# Designing a nanobody against the toxin RelE

The target is the addiction module toxin RelE, from Alphaproteobacteria.

Target sequence: MRVIWAPAALRDIDLIYTYVMAFNPDAAVHLAERLLVTGESLGELPERGRPISGDRRELLIVWPYIIRYRIDGDEVRIMRVRHGRRMPLP

Starting nanobody, numbered sequentially: QLQLVESGGGLVQAGGSLRLSCTASGSAYAMGWFRQGPGKEREFVAYIDLDVGYTYYADSVKGRFTISRDNAKNTLYLQMNSLKSEDTAVYYCAAKKNMIFGELVWGKGTRVTVSS

Predicted structure:
């Protein structure tokens, strides 16, 4: 399937990167790379994430970050990347 | 090379207001504010993307602080209202030249002290 990143999702990764870059530059780069690669992997494995409502799914394998996406016809649409609020970390 | 100069820090009473400024010597993709309180680690405050103007705030400052910019002056502002003693910190301007993988450039900081 083709993977399409919503502009909001790319801005979410940018914010996460910027936050972590202030403390640990190497970790910031590694985290951003993991999030991008993991999101792209949904083209191969679109059902990796758990259903949440309607056509939306969440992938939680880059803890504590969540990739929220939709499967829309032959496309995977990555909508948001966010910090899990109910996780023990900020 | 990109350089950042903050100003506007000072002493203010709790409940008061203060506006910080950061003048940049070149173009950036995004700019923001971080702060470091006494005995604490540096923390994120606010961030603005200079392409579209999308803004982000730390939960602790939402509704009280407003980030904005003046493109003509290449200046970033932080309007701080309803100040609390826990807002006492050195405030640092930061900038990135590129989305996602850009390195941060830091200003020297400006001190804000909120007295009770």
């Amino acid at each position: 399937m083709r993977v399409i990143w919503a502009p909001a999702a790319l801005r979410d990764i940018d914010l996460i990167y910027t936050y972590v870059m202030a403390f640990n530059p190497d970790a910031a780069v590694h985290l951003a790379e993991r999030l991008l690669v993991t999101g792209e992997s949904l083209g191969e494995l679109p059902e990796r994430g758990r259903p949440i409502s309607g056509d939306r799914r969440e992938l939680l394998i880059v803890w504590p970050y969540i990739i929220r996406y939709r499967i829309d016809g032959d496309e995977v649409r990555i909508m948001r990347v966010r910090h899990g609020r109910r996780m023990p970390l900020p | 090379q990109l350089q950042l100069v903050e100003s506007g820090g000072g002493l203010v009473q709790a409940g008061g207001s203060l506006r910080l400024s950061c003048t940049a010597s070149g173009s950036a993709y995004a700019m923001g504010w971080f702060r470091q309180g006494p005995g604490k680690e540096r923390e994120f405050v606010a961030y603005i993307d200079l392409d579209v103007g999308y803004t982000y705030y730390a939960d602790s400052v939402k509704g009280r602080f407003t980030i904005s910019r003046d493109n003509a002056k290449n200046t970033l502002y932080l309007q701080m209202n309803s100040l609390k003693s826990e807002d006492t910190a050195v405030y640092y301007c930061a900038a990135k030249k590129n989305m996602i993988f850009g390195e941060l450039v830091w200003g020297k900081g400006t001190r804000v002290t909120v007295s009770s």

All structures and binding outcomes here are computed predictions, not measurements.

## Along the target helix from Leu10 to Ala22

Step 1. Does changing binder Tyr47 to Gly sacrifice binding strength?

Prediction: Yes, a great deal. Tyr47 hydrogen-bonds to target Asp14 and Thr18 and rests against Leu15. Glycine has neither ring nor hydroxyl, and no reliable binding pose emerges.

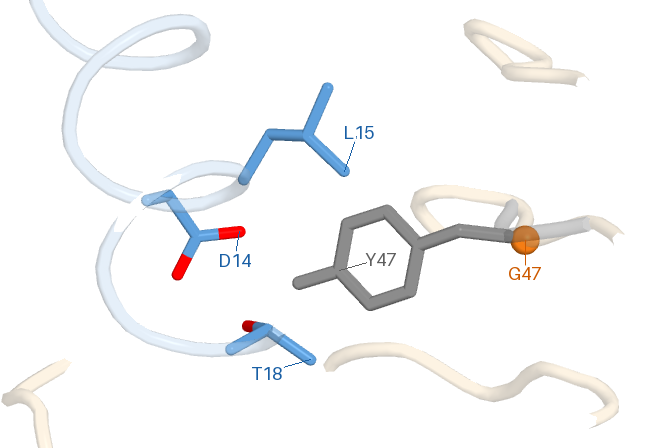
Tyr47 to Gly overlaid on the earlier pose, with the old side chain gray, the new residue orange, and target Asp14, Leu15 and Thr18 blue. Throughout, dashed lines are the polar contacts of just the one model drawn; the text counts only contacts that most of the models share.

Step 2. Would Tyr56 to Arg, Lys96 to Asn and Phe101 to Leu together compromise the binder's hold?

Prediction: Yes, probably severely. Tyr56 touches target Leu15, Lys96 pairs with target Asp14, and Phe101 covers target Val29, Ala32, Glu33 and Leu36. The variant has no convincing pose, and no single replacement can be blamed.

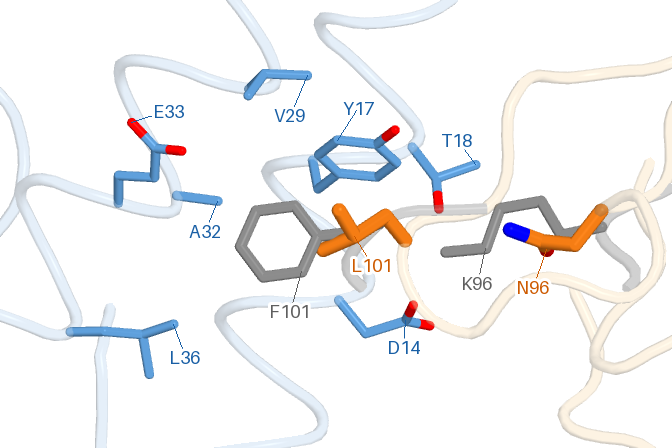
Phe101 to Leu and Lys96 to Asn, overlaid beside target Asp14, Tyr17, Thr18, Val29, Ala32, Glu33 and Leu36.

Step 3. Would you expect binder Gly102 to His to destabilise the complex?

Prediction: Yes, greatly. Gly102, in the CDR3 loop, hydrogen-bonds through its backbone to target Tyr17. Histidine leaves the docking uncertain, perhaps because this close approach allows no side chain.

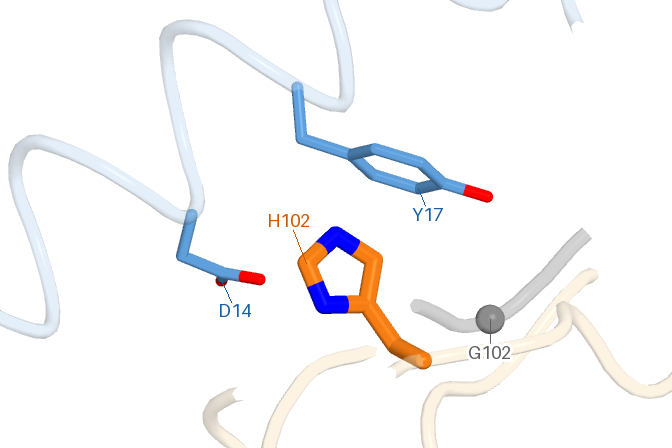
Gly102 to His, with target Asp14 and Tyr17.

Step 4. Is binder Met99 to Phe harmful or helpful?

Prediction: Very helpful, apparently, and this becomes the running best. Both side chains contact target Leu10, Arg11 and Asp14, but the rigid ring may fill that surface better. Binder Phe101 trades its backbone hydrogen bond to target Tyr17 for packing, and binder Lys96 loses its hydrogen bond to target Thr18.

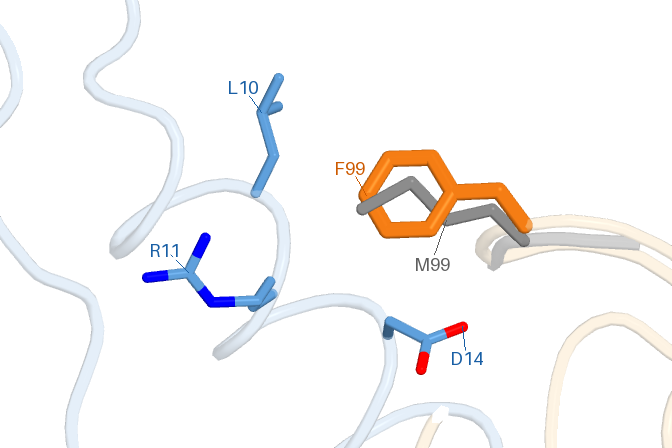
Met99 to Phe, with target Leu10, Arg11 and Asp14.

Step 5. Does binder Leu104 to Ile sacrifice binding strength?

Prediction: Yes, heavily. Leucine lies against target Met21 and Ala22, whereas isoleucine yields no dependable pose. Both are hydrophobic, so branching nearer the backbone may be the problem.

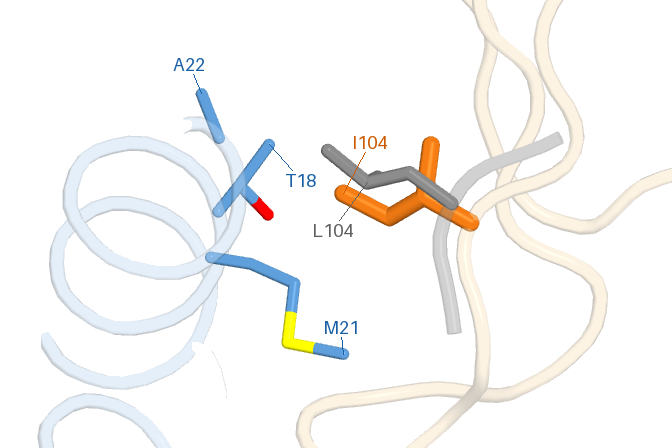
Leu104 to Ile, with target Thr18, Met21 and Ala22.

Step 6. Would Tyr29 to Asp, in CDR1, compromise the binder's hold?

Prediction: Yes, probably badly. Tyr29 only grazes target Asp14, so lost contact hardly explains why the pose becomes uncertain. Repulsion between the two aspartates is one possibility.

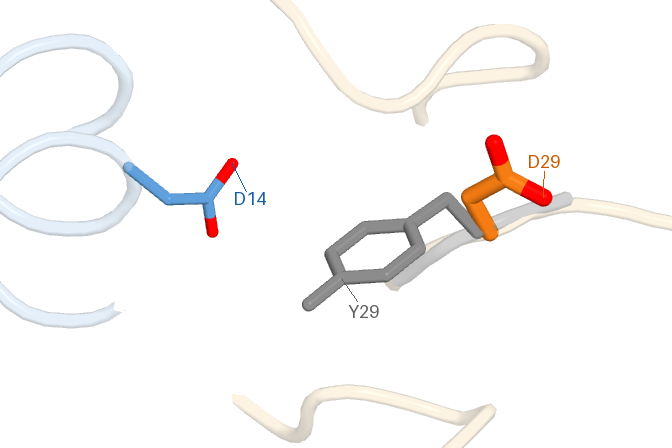
Tyr29 to Asp, overlaid beside target Asp14.

## The Leu36 patch and the surface around Arg11

Step 7. Would you expect binder Phe101 to Val to destabilise the complex?

Prediction: Yes, markedly. The ring spans target Tyr17, Val29, Ala32, Glu33 and Leu36. Valine, seemingly too short, merely brushes Tyr17, and binder Phe99 also loses contact with target Arg11.

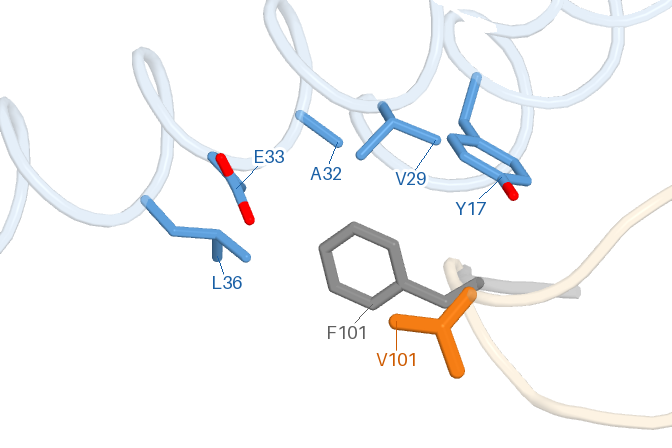
Phe101 to Val, with target Tyr17, Val29, Ala32, Glu33 and Leu36.

Step 8. Is binder Tyr54 to Val harmful or helpful?

Prediction: Very harmful, apparently. This CDR2 tyrosine leans on target Arg11, and aromatic faces suit arginine's flat, charged end. Valine offers no such face, which may be why no clear pose forms.

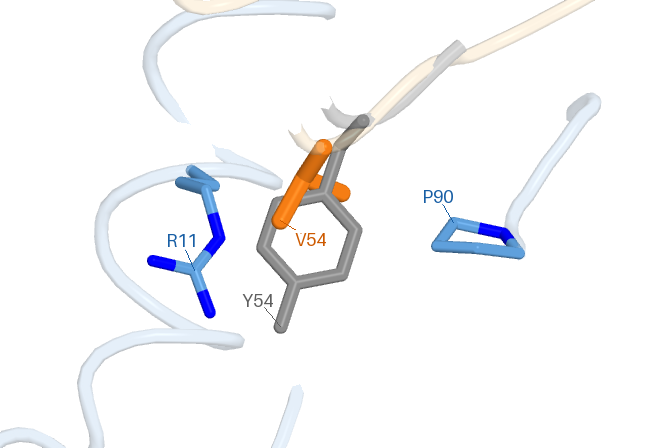
Tyr54 to Val, with target Arg11 and Pro90.

Step 9. Does binder Phe99 to Ile sacrifice binding strength?

Prediction: Yes, a lot. Packing against target Leu10, Arg11 and Asp14 gives way to uncertain docking, suggesting that hydrophobicity alone is insufficient here.

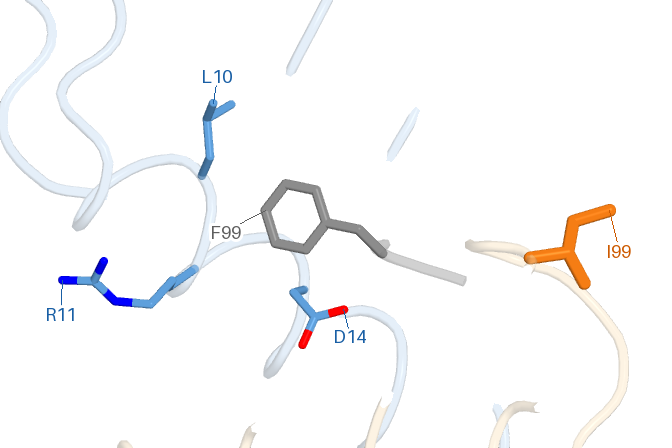
Phe99 to Ile, overlaid beside target Leu10, Arg11 and Asp14.

Step 10. Would Phe101 to Tyr compromise the binder's hold?

Prediction: Yes, probably, though less than valine does. Tyrosine keeps target Tyr17, Ala32 and Leu36 but loses Val29 and Glu33, so its hydroxyl may fit this mostly nonpolar patch poorly. New contacts from binder Tyr56 to target Pro90 and binder Ile100 to target Tyr17 do not compensate.

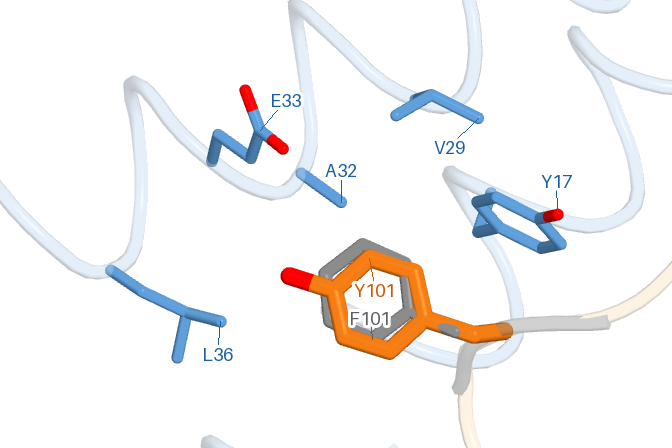
Phe101 to Tyr, with target Tyr17, Val29, Ala32, Glu33 and Leu36.

Step 11. Would you expect binder Gly53 to Asp, Tyr54 to Gly and Phe99 to Pro together to destabilise the complex?

Prediction: Yes, severely. Gly53 has no consistent target contact, but the other replacements remove two rings from target Arg11, and proline constrains the backbone. Any of the three could contribute to the unresolved pose.

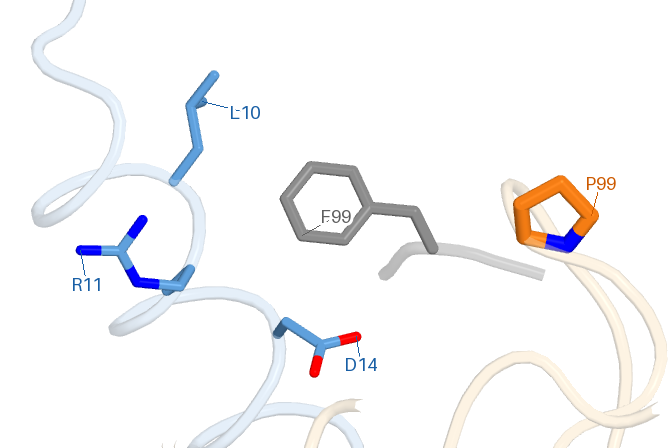
Phe99 to Pro, overlaid beside target Leu10, Arg11 and Asp14.

Step 12. Is binder Phe99 to Leu harmful or helpful?

Prediction: Very harmful, apparently. The binder cannot be placed reliably. In this sequence, leucine seems unable to stand in for the ring against target Leu10, Arg11 and Asp14.

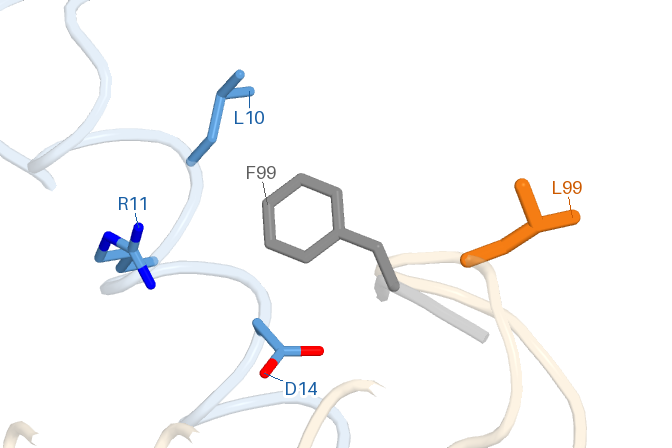
Phe99 to Leu, with target Leu10, Arg11 and Asp14.

## The polar contacts at Asp14 and Arg11

Step 13. Does binder Ala30 to Ser sacrifice binding strength?

Prediction: No, strength improves, and Ser30 joins Phe99 in the running best. Alanine makes no lasting contact, while serine's small hydroxyl hydrogen-bonds to target Asp14, a plausible source of the gain. Target Arg11 also gains a salt bridge from binder Asp49 and packing from Val52. Binder Phe34 reaches target Phe23, although binder Tyr47 loses its hydrogen bond to target Thr18.

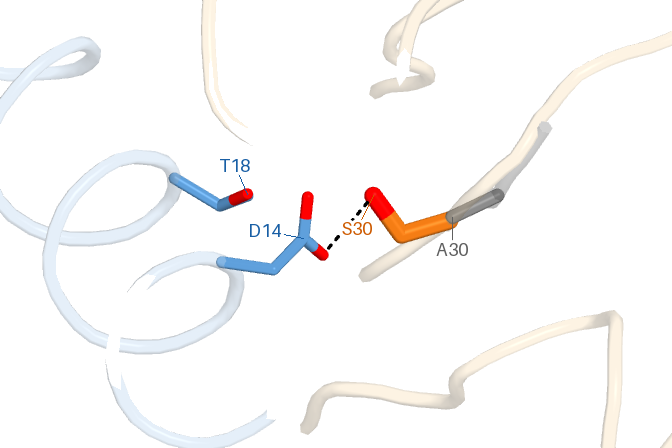
Ala30 to Ser, with target Asp14 and Thr18.

Step 14. Would Asp49 to Tyr compromise the binder's hold?

Prediction: Yes, probably. Tyrosine gives up the salt bridge to target Arg11 and hydrogen-bonds to target Asp14 and the Leu15 backbone. Binder Ser30 and Tyr47 both lose their bonds to Asp14, so the bulky newcomer may displace better partners.

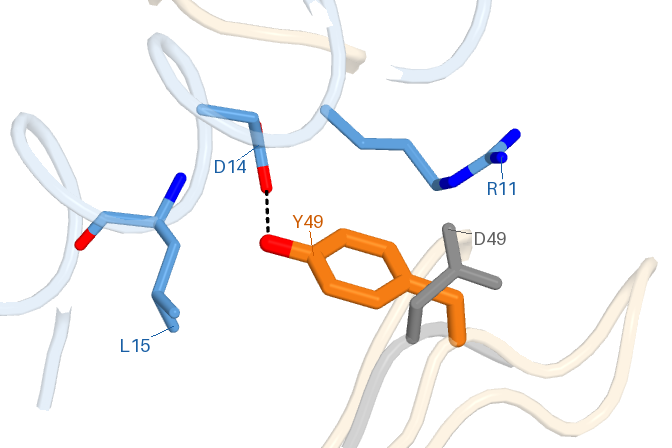
Asp49 to Tyr, with target Arg11, Asp14 and Leu15.

Step 15. Would you expect binder Asp49 to Ser, Phe99 to Leu and Glu103 to Asp together to destabilise the complex?

Prediction: No, it is likely stabilised, and all three enter the running best. Ser49 still touches target Arg11, while binder Asp51 takes over the salt bridge. Leu99 keeps the ring's contacts with target Leu10 and Asp14, and the shorter Asp103 only skims target Met21. Binder Tyr29 now settles against target Asp14, and binder Ile100 against target Leu36.

Leu99 fares far worse in step 12, so its effect seems to depend on its surroundings, which now also include Ser30. No single replacement can take the credit.

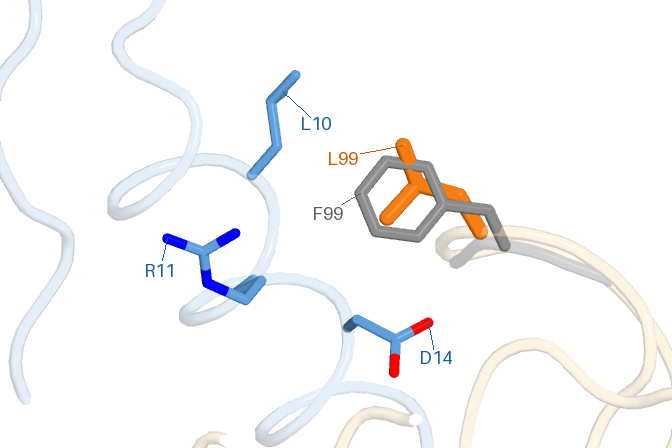
Phe99 to Leu, with target Leu10, Arg11 and Asp14.

## Across the target's helical face

Step 16. Is binder Leu104 to Trp harmful or helpful?

Prediction: Very harmful, apparently. Leucine's fit against target Met21 and Ala22 gives way to an uncertain pose. Taken with isoleucine's result, this suggests a site selective for both size and shape.

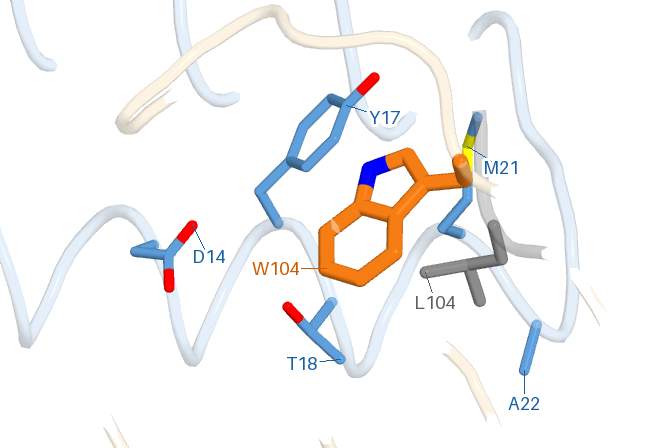
Leu104 to Trp, with target Asp14, Tyr17, Thr18, Met21 and Ala22.

Step 17. Does binder Tyr47 to Arg sacrifice binding strength?

Prediction: Yes, heavily. Arginine could in principle pair with target Asp14, yet no trustworthy pose appears. Like glycine, it lacks the ring that probably matters for covering target Leu15 and Thr18.

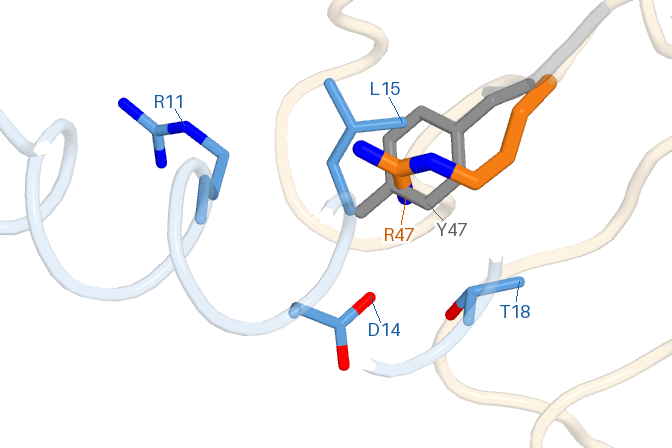
Tyr47 to Arg, overlaid beside target Arg11, Asp14, Leu15 and Thr18.

Step 18. Would Phe101 to Asn compromise the binder's hold?

Prediction: Yes, probably severely. Docking becomes unclear, presumably because a small polar amide cannot replace a ring bridging target Tyr17 and the patch from Val29 to Leu36.

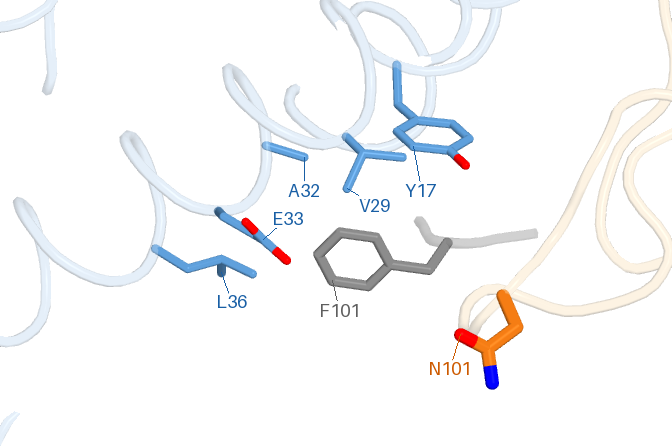
Phe101 to Asn, overlaid beside target Tyr17, Val29, Ala32, Glu33 and Leu36.

Step 19. Is combining binder Ser49 to Asp, Val52 to Glu and Asp103 to Leu harmful or helpful?

Prediction: Harmful, apparently. Asp49 and Glu52 both form salt bridges with target Arg11, but binder Asp51 loses its own, and Leu103 drops the faint contact with target Met21. Crowded acids may repel one another, though the three effects cannot be separated.

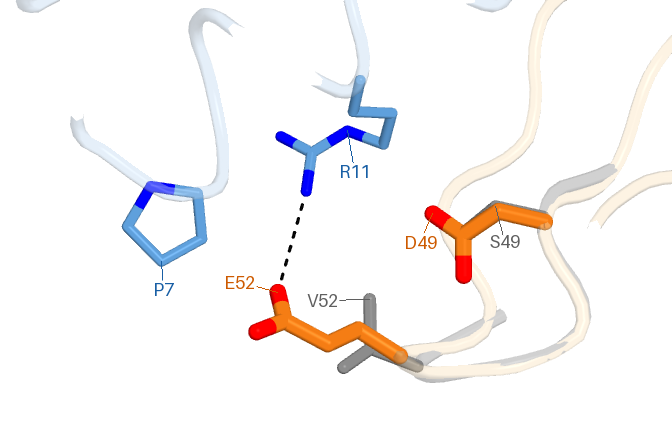
Ser49 to Asp and Val52 to Glu, with target Pro7 and Arg11.

## The whole interface

The best design comes from step 15 and is predicted to bind far better than the start. It carries Ala30 to Ser, Asp49 to Ser, Met99 to Leu and Glu103 to Asp.

Final sequence: QLQLVESGGGLVQAGGSLRLSCTASGSAYSMGWFRQGPGKEREFVAYISLDVGYTYYADSVKGRFTISRDNAKNTLYLQMNSLKSEDTAVYYCAAKKNLIFGDLVWGKGTRVTVSS

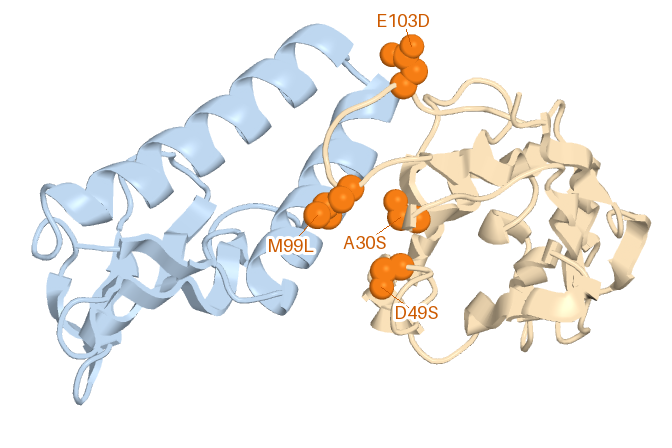
The final complex, with the target pale blue, the binder pale orange and side chains that differ from the start as orange spheres.

The predictions favor surrounding target Asp14 with hydroxyls from binder Ser30 and Tyr47, the positive charge of Lys96 and the backbone of Ile100. Near target Arg11, they favor one acidic partner and keeping binder Tyr54.

For packing, they favor binder Phe101 across target Tyr17 and the Leu36 patch, Leu104 against target Met21 and Ala22, and Gly102 beside target Tyr17. Binder position 99 suits a hydrophobic side chain matched to its neighbors: phenylalanine in the starting context, leucine in the final one.

They argue against removing the binder's rings at 47, 54 or 101, adding polarity at 101, adding bulk at 49, 102 or 104, shifting the branch at 104, or placing aspartate at 29.